The starting design was an antibody Fv modelled against the exosome complex component RRP46. Its CDR-H2, CDR-H3 and CDR-L3 loops lay along a target helix, while CDR-H2 also reached a strand and CDR-L1 met a nearby loop.

Target sequence: MALMDAGLPLHFLFCGVTCALNPDGHLTLDPNTKQQKESRAVLTFAIESTENKVLTVFSRGTYSTTELQQSIAVAQIAAQKIFTFYRDSVRRRYSKS

Starting design: VH: QVQLVQSGAEVKKPGSSVKVSCKASGGSYKLLAISWVRQAPGQGLEWMGWIFPNFDLENYAQKFQGRVIITADESSNTAYMELNSLKSEDTAVYYCAKLKLLYEYGPGFRAYLLMDIWGQGTMVTVSS VL: DIVLTQTPLSLPVSLGDQASISCRSSQSLLTSNGNNYLHWYLQKPGQSPKLLIYKVSDRYSGVPDRFSGSGSGTDFTLKISRVEAEDLGVYFCSQSLSYQTFTFGAGTKLELK

Predicted complex (target, then binder):
Amino acid sequence: MALMDAGLPLHFLFCGVTCALNPDGHLTLDPNTKQQKESRAVLTFAIESTENKVLTVFSRGTYSTTELQQSIAVAQIAAQKIFTFYRDSVRRRYSKS
Amino acid sequence: QVQLVQSGAEVKKPGSSVKVSCKASGGSYKLLAISWVRQAPGQGLEWMGWIFPNFDLENYAQKFQGRVIITADESSNTAYMELNSLKSEDTAVYYCAKLKLLYEYGPGFRAYLLMDIWGQGTMVTVSS
Amino acid sequence: DIVLTQTPLSLPVSLGDQASISCRSSQSLLTSNGNNYLHWYLQKPGQSPKLLIYKVSDRYSGVPDRFSGSGSGTDFTLKISRVEAEDLGVYFCSQSLSYQTFTFGAGTKLELK
């Protein structure tokens, strides 16, 4: 997973979240290179921090509409956790001076 | 239909720990995500945390951070909530609830998290 | 943190009355896609909470149509057109805008006069 700062006030962020679908349809969050290579599909979502919207999707392989929807939902949950962690880390650093 | 069955009532002393279990059963449904919510006598609902065990995702309410550990055992389809360093104000009914992911179509997809199926609750009493 | 404030905390009614319960959010629950992330739960006496209404106005499976929800942004209302004995209990609003922290209102006890 990757986090990008838009270079403006720190309330607008976005990150990349990657999921892999194995041949059985089991979803793996943040897959390593081997898990991606062995997967039926790999989906990467760019997600923004203000409303948790999916900005873009890059994918390869095959997946159903239901599998896509589940991947999006899990990715959005993971992204919100990343944004919260980043904001807390920045507050601690700057509030301590 | 999925049912959540929790472990029985417990009486604990201050400073001890409690571990409540929540077993999902019914059909072939496998445990996806579980939330824990407590309710002190005569009080409202207080969210404690959730776990998505298949994704190594968990989160805890700030009030419980450092005292609560939520885990799951996929082989037994059971989730656990452990609360440490118990105090009298931890006396409550502890509920597990299944998190349902409700998908939304349209520009800027955004999922809903709903607690659609709840366990029967586990009374934990902390008294000296 | 998103704070939900319910009013009233206690609502005495007679059977057959219309009932109205308010939930106010400290932050808007409306996103630019037009959705509001506000839900209602009912806890009947001696029972676990049950999901009643989601997305402001959508009734969960098995919920009678005498229950209706409305509102947007920060102000939301649950209405019961004709209260029945099975409707007695405590009603909680809840928000799911923040996946990291779920919050509930303090509850509204619907009870007989």

All structures and binding effects described here came from structure prediction, not from experiments at the bench. Numbering is sequential along each chain, not by an antibody scheme. Binder residues are marked VH or VL, and all others belong to the target.

## Variant 1: VH E58D, Y103H and R110Q

VH Glu58 hydrogen-bonded through its backbone to Lys81, VH Tyr103 rested against Gln69, and VH Arg110 bonded to the backbone of Glu51. The variant performed about as well as the start in silico, so the start remained the incumbent, the design to beat. VH Asp58 added a salt bridge to Lys81 and VH His103 still met Gln69, but VH Gln110 lost the Glu51 bond. Gains and losses may have cancelled.

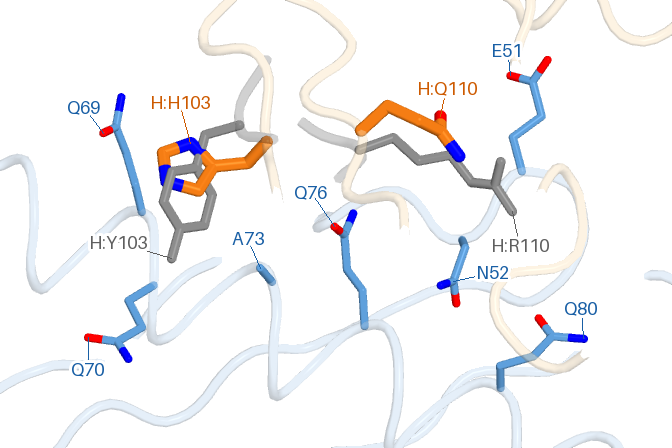
VH Y103H and R110Q near Glu51, Gln69 and Gln76, with old side chains gray, new ones orange and target residues blue. Only one of the repeated predictions is pictured each time, with dashes for its possible hydrogen bonds; some don't hold up in repeat predictions, and the text doesn't count them.

## Variant 2: VH N54T and VL S98Y

VH Asn54 sat against His26 on the strand, and VL Ser98 only grazed Gln80. Predicted performance hardly moved, and the incumbent stayed. VL Tyr98 packed against Gln80 while VH Thr54 largely let go of His26, plausibly an even trade.

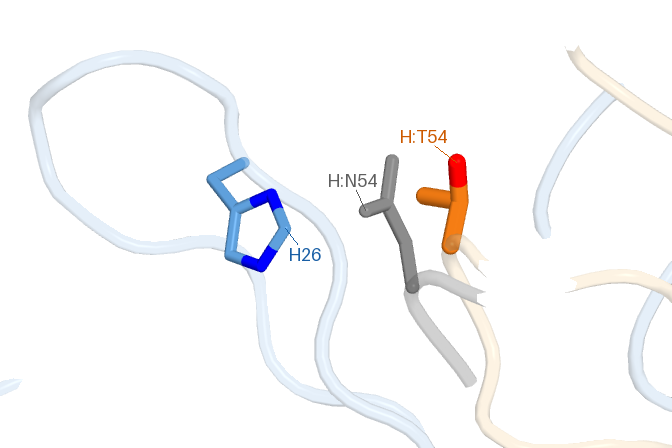
VH N54T beside His26.

## Variant 3: VH P107I and F109G

In CDR-H3, VH Pro107 had no stable target contact, and VH Phe109 bonded to Gln76 through its backbone. This pair outperformed the start in silico and became the incumbent. VH Gly109 kept the bond, and VH Ile107 found no lasting partner. The pose shifted, bringing VH Leu101 onto Ile77 and VH Ala111 onto Gln76, at the cost of hydrogen bonds to Glu51 and Gln80. A more flexible loop may have settled better on the helix.

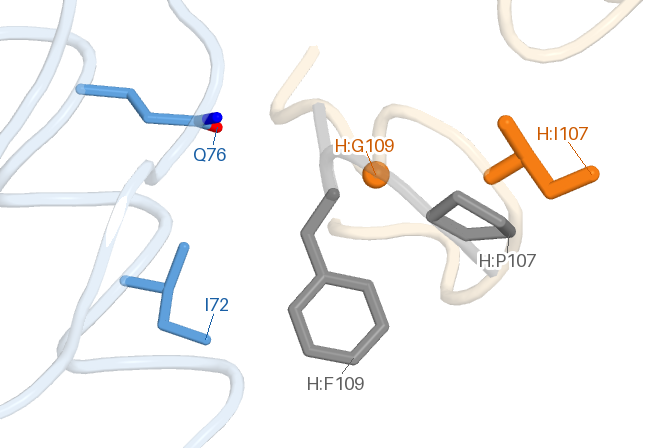
VH P107I and F109G with Ile72 and Gln76.

## Variant 4: VH Y103F and G108F

VH Tyr103 now lay against Gln69 and Ile72, while VH Gly108 had no regular partner. The variant underperformed in silico and was dropped. VH Phe103 kept the tyrosine's contacts and VH Phe108 reached Val54, but VH Leu101 and VH Leu113 came off Ile77, and VH Ala111 stopped packing against Gln76. The new contact apparently did not repay a looser fit on the helix.

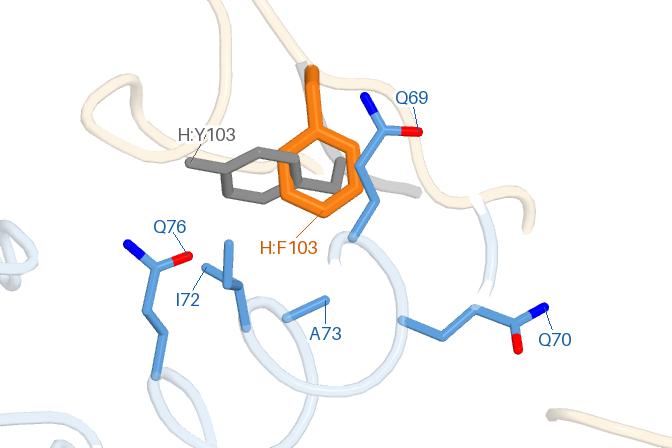
VH Y103F among Gln69, Ile72 and Ala73.

## Variant 5: VH L101I, Y103V and Y105R

VH Leu101 covered Ala73 and Ile77, VH Tyr103 met Gln69 and Ile72, and VH Tyr105 also leaned on Gln69. In silico, the result fell far short of the incumbent. VH Ile101 only brushed Ala73, VH Val103 lost Ile72, and VH Arg105 made no consistent contact. Side chains branching close to the backbone may fit this surface poorly, though no substitution was isolated.

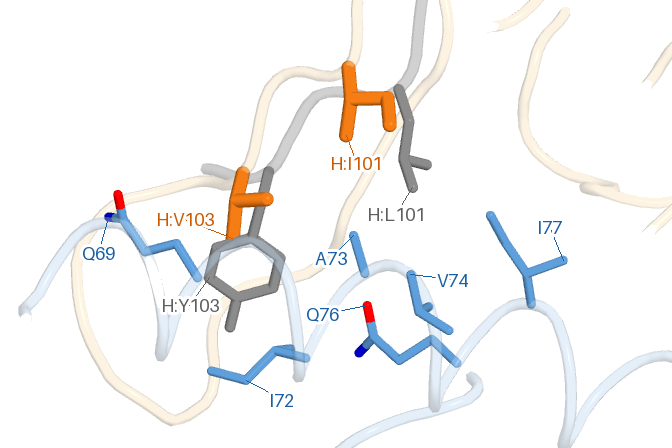
VH L101I and Y103V facing Gln69, Ile72, Ala73 and Ile77.

## Variant 6: VH L101Q, Y105L and A111Y

VH Leu101 touched Ala73 and Ile77, and VH Tyr105 touched Gln69. VH Ala111 nestled against Ala73 and Gln76, with a backbone bond to the latter. This combination underperformed by a wide margin in silico. No reliable pose emerged, so the cause is conjecture: glutamine put a polar group on a hydrophobic patch, and tyrosine may not have fitted the alanine's space.

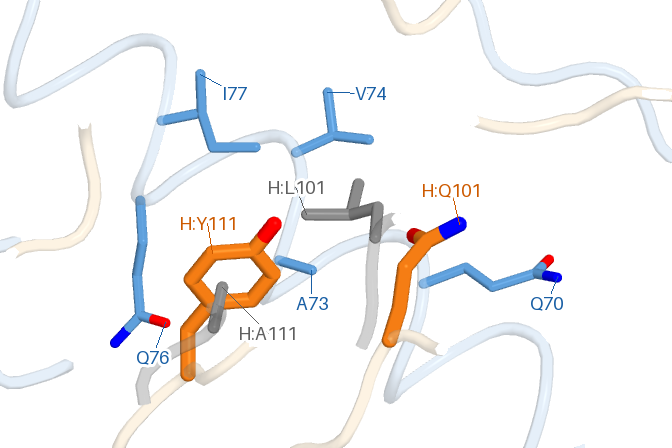
VH L101Q and A111Y with Ala73, Gln76 and Ile77.

## Variant 7: VH F55L, E58D and Y103A

VH Phe55 spanned Leu27, Leu29 and Val74, VH Glu58 made its backbone bond to Lys81, and VH Tyr103 covered Gln69 and Ile72. The incumbent far outperformed this variant in silico. VH Leu55 lost Leu29, VH Asp58 formed the salt bridge again, and VH Ala103 scarcely reached the helix. Removing the ring at VH 103 was a likely cost, though it was not tested alone.

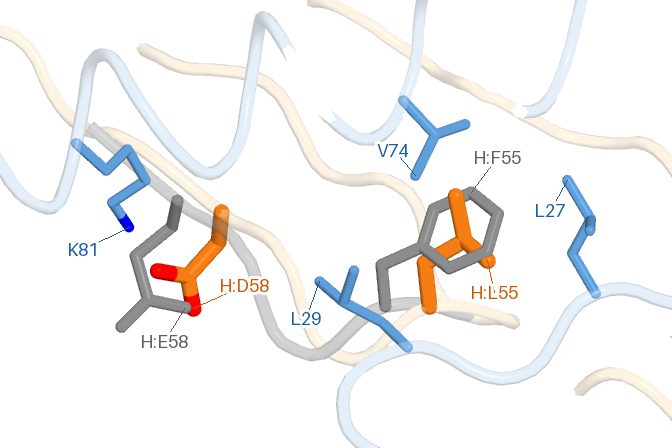
VH F55L and E58D with Leu27, Leu29, Val74 and Lys81.

## Variant 8: VH Y103F and VL Y99A

VH Tyr103 contacted Gln69 and Ile72, and farther along the helix VL Tyr99 lay across Gln76, Ile77 and Gln80. The variant underperformed heavily in silico. VH Phe103 still packed, now against Gln69 and Ala73, whereas VL Ala99 only skimmed Ile77. Losing the broad aromatic face in CDR-L3 seemed the larger problem.

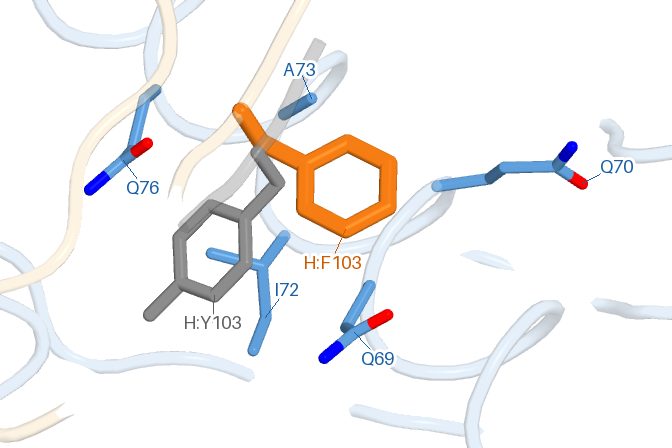
VH Y103F near Gln69, Ile72 and Ala73.

## Variant 9: VH Y105S and VL S32F

VH Tyr105 rested on Gln69, and VL Ser32 hydrogen-bonded to Glu51 and Lys53 in the target loop. The computed result was roughly a tie, leaving the incumbent in place. VH Ser105 nearly lost Gln69, while VL Phe32 packed against the serine's former partners. Packing may have made up for hydrogen bonding at this edge.

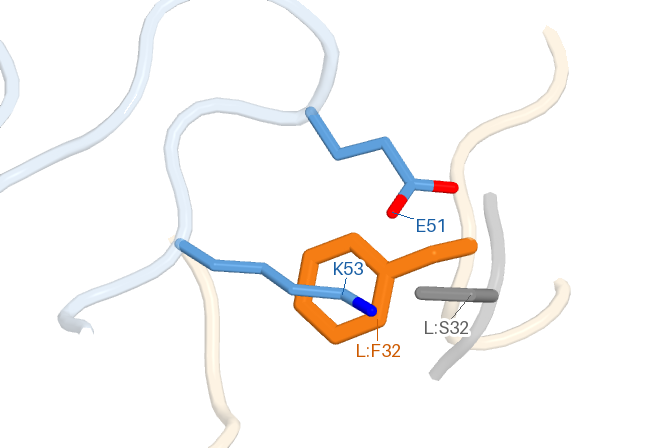
VL S32F beside Glu51 and Lys53.

## Variant 10: VH L57Q and G109A

VH Leu57 sat against Leu29 and Ala78, and the backbone of VH Gly109 bonded to Gln76. Performance in silico dropped sharply, and the model could not place the antibody with confidence. Glutamine may have suited the hydrophobic surface poorly, or alanine may have restricted the loop, although the starting design had accommodated phenylalanine there.

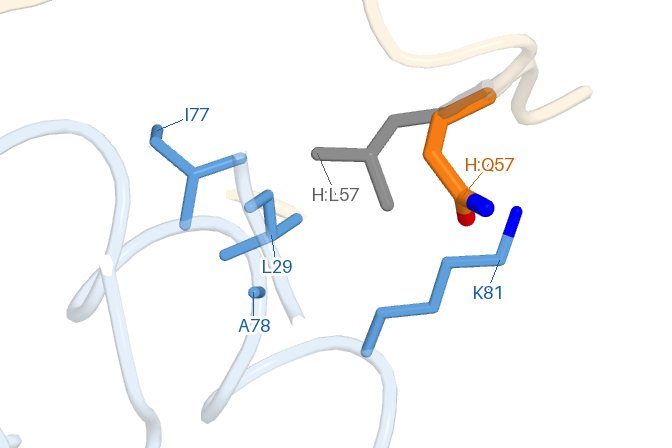
VH L57Q, overlaid on the earlier design's pose, with Leu29, Ile77, Ala78 and Lys81.

## Variant 11: VH L101N and VL S32D

VH Leu101 lay on Ala73 and Ile77, while VL Ser32 bonded to Glu51 and Lys53. The pair greatly underperformed the incumbent in silico and gave no dependable pose. Asparagine probably matched the nonpolar helix face badly, and aspartate could have repelled Glu51.

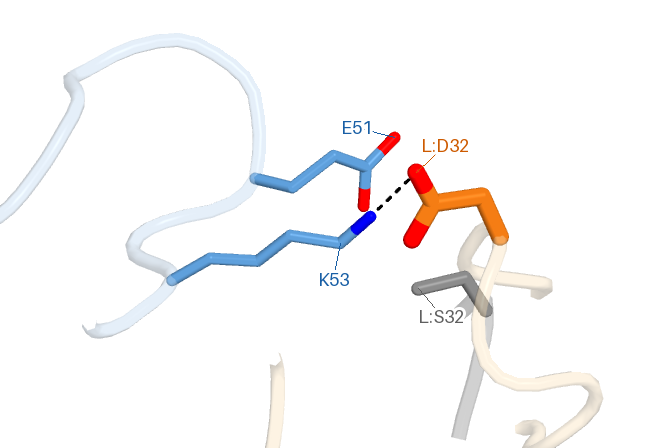
VL S32D with Glu51 and Lys53.

## Variant 12: VH Y103L and VL Q100R

VH Tyr103 packed against Gln69 and Ile72, and VL Gln100 against Gln80. This variant trailed far behind in silico. Its placement was too uncertain to read contacts from. Possible causes included the missing ring at VH 103 and a new positive charge near Lys81.

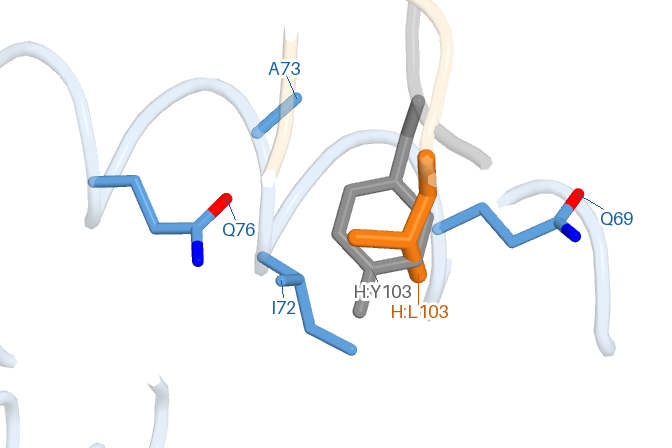
VH Y103L with Gln69, Ile72, Ala73 and Gln76.

## Variant 13: VH F55W and L57P

In CDR-H2, VH Phe55 touched Leu27, Leu29 and Val74, and VH Leu57 touched Leu29 and Ala78. Together the substitutions underperformed severely in silico. VH Trp55 lost Leu27, VH Pro57 merely grazed Lys81, and the pose moved, taking VH Leu101 off Ile77. New backbone bonds from CDR-L3 to Gln80 apparently could not replace that hydrophobic packing.

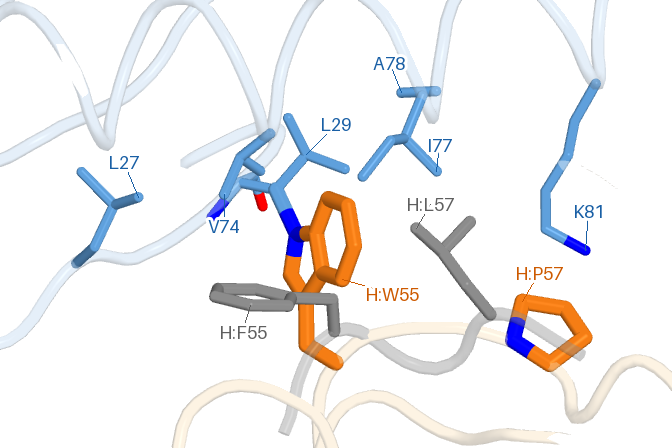
VH F55W and L57P near Leu27, Leu29, Val74 and Ala78.

## Variant 14: VH G108F and VL Q100L

VH Gly108 had no persistent contact, and VL Gln100 lay against Gln80. The variant outperformed the incumbent in silico and replaced it. VL Leu100 spread across Gln80, Lys81 and Thr84, while VH Phe108 found no steady partner. VH Asn59 gained a hydrogen bond to Lys81 and VL Tyr99 reached Asn52, although VH Leu57 left Ala78 and VL Ser32 lost its backbone bond to Glu51. Leucine can pack against the carbon portions of polar side chains, which may have helped, but neither substitution was tested alone.

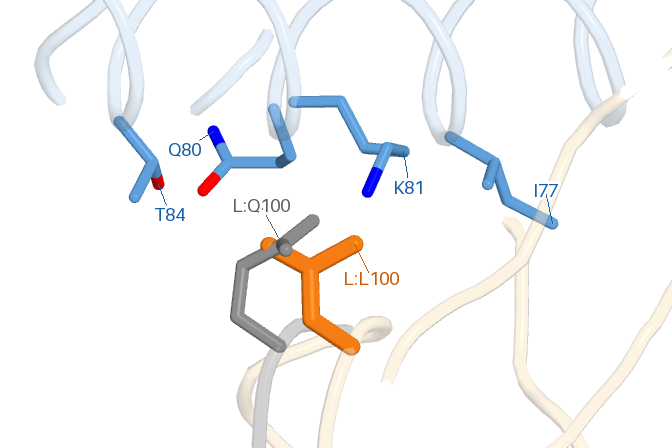
VL Q100L with Gln80, Lys81 and Thr84.

## Variant 15: VH F55H and VL Y99A

VH Phe55 covered Leu27, Leu29 and Val74, and VL Tyr99 met Asn52, Gln76, Ile77 and Gln80. Against the new incumbent, this pair underperformed in silico. VH His55 bonded to the Leu27 backbone but lost Leu29, and VL Ala99 kept only glancing contacts. As in variant 8, the missing tyrosine was a likely culprit.

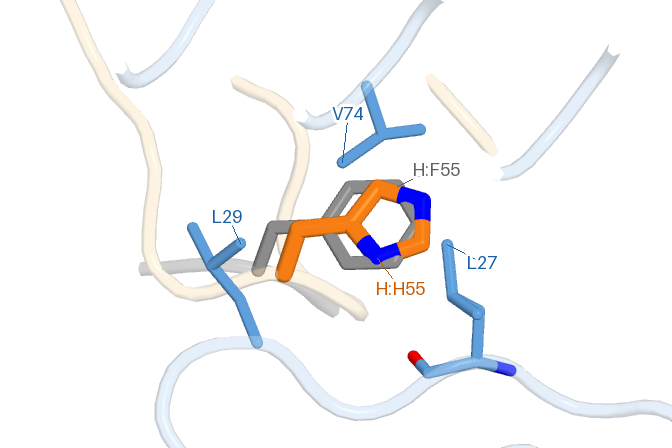
VH F55H beside Leu27, Leu29 and Val74.

## Variant 16: VH F55L, E104D and L113M

VH Phe55 rested on Leu27, Leu29 and Val74, VH Glu104 had no stable partner, and VH Leu113 touched Ile77. In silico the trio outperformed the incumbent, and it was kept. VH Leu55 held Leu27 and Val74, VH Asp104 stayed unengaged, and VH Met113 only brushed Ile77. VH Tyr105 regained Gln69, while VH Phe52 lost Ile77. These contacts did not explain the gain.

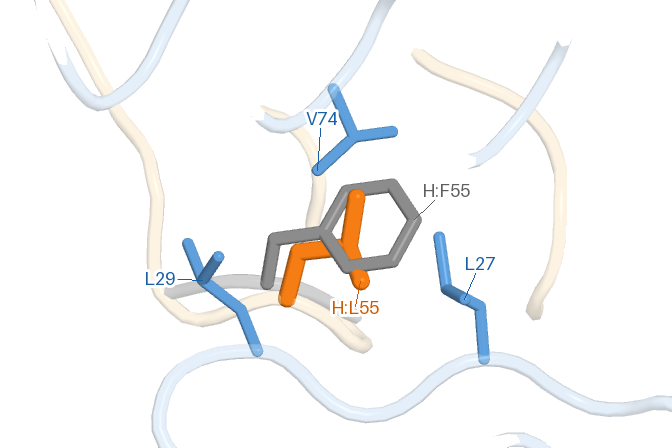
VH F55L beside Leu27, Leu29 and Val74.

## The resulting design and its lessons

Variant 16 was the best overall and far outperformed the start in silico, with a confidently predicted interface. It carried VH F55L, E104D, P107I, G108F, F109G and L113M, plus VL Q100L.

Final design: VH: QVQLVQSGAEVKKPGSSVKVSCKASGGSYKLLAISWVRQAPGQGLEWMGWIFPNLDLENYAQKFQGRVIITADESSNTAYMELNSLKSEDTAVYYCAKLKLLYDYGIFGRAYMLMDIWGQGTMVTVSS VL: DIVLTQTPLSLPVSLGDQASISCRSSQSLLTSNGNNYLHWYLQKPGQSPKLLIYKVSDRYSGVPDRFSGSGSGTDFTLKISRVEAEDLGVYFCSQSLSYLTFTFGAGTKLELK

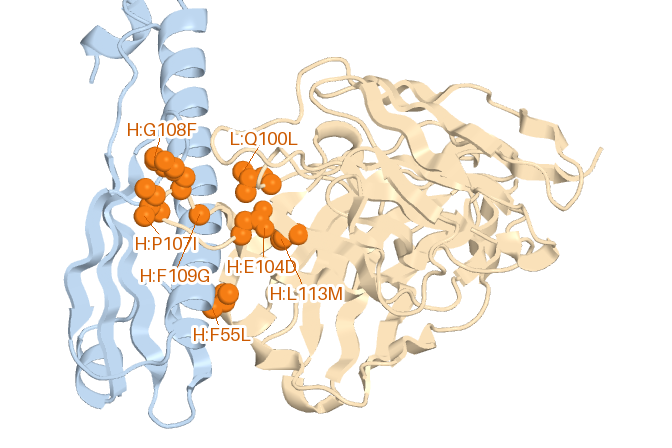
The final complex, with the target pale blue, the binder pale orange and side chains that differ from the start as orange spheres.

The predictions favored hydrophobic and aromatic cover along the helix from Gln69 to Lys81. At its center, VH Leu101 lay on Ala73, Val74 and Ile77, and VH Trp50 on Ile77. VH Tyr103 covered one end, and VL Tyr99 and VL Leu100 the other. The small VH Gly109 and VH Ala111 bonded to Gln76 through their backbones, while leucines at VH 55 and 57 covered Leu27 and Leu29 on the strand.

Variants fared poorly when they put polar residues at VH 101, glutamine or proline at VH 57, a non-aromatic residue at VH 103, tyrosine at VH 111 or alanine at VL 99. Neither variant with the added salt bridge to Lys81 came out ahead. Because substitutions always came in groups, these preferences are inferences, but overall the predictions favored preserving close packing on the helix over adding polar bonds around it.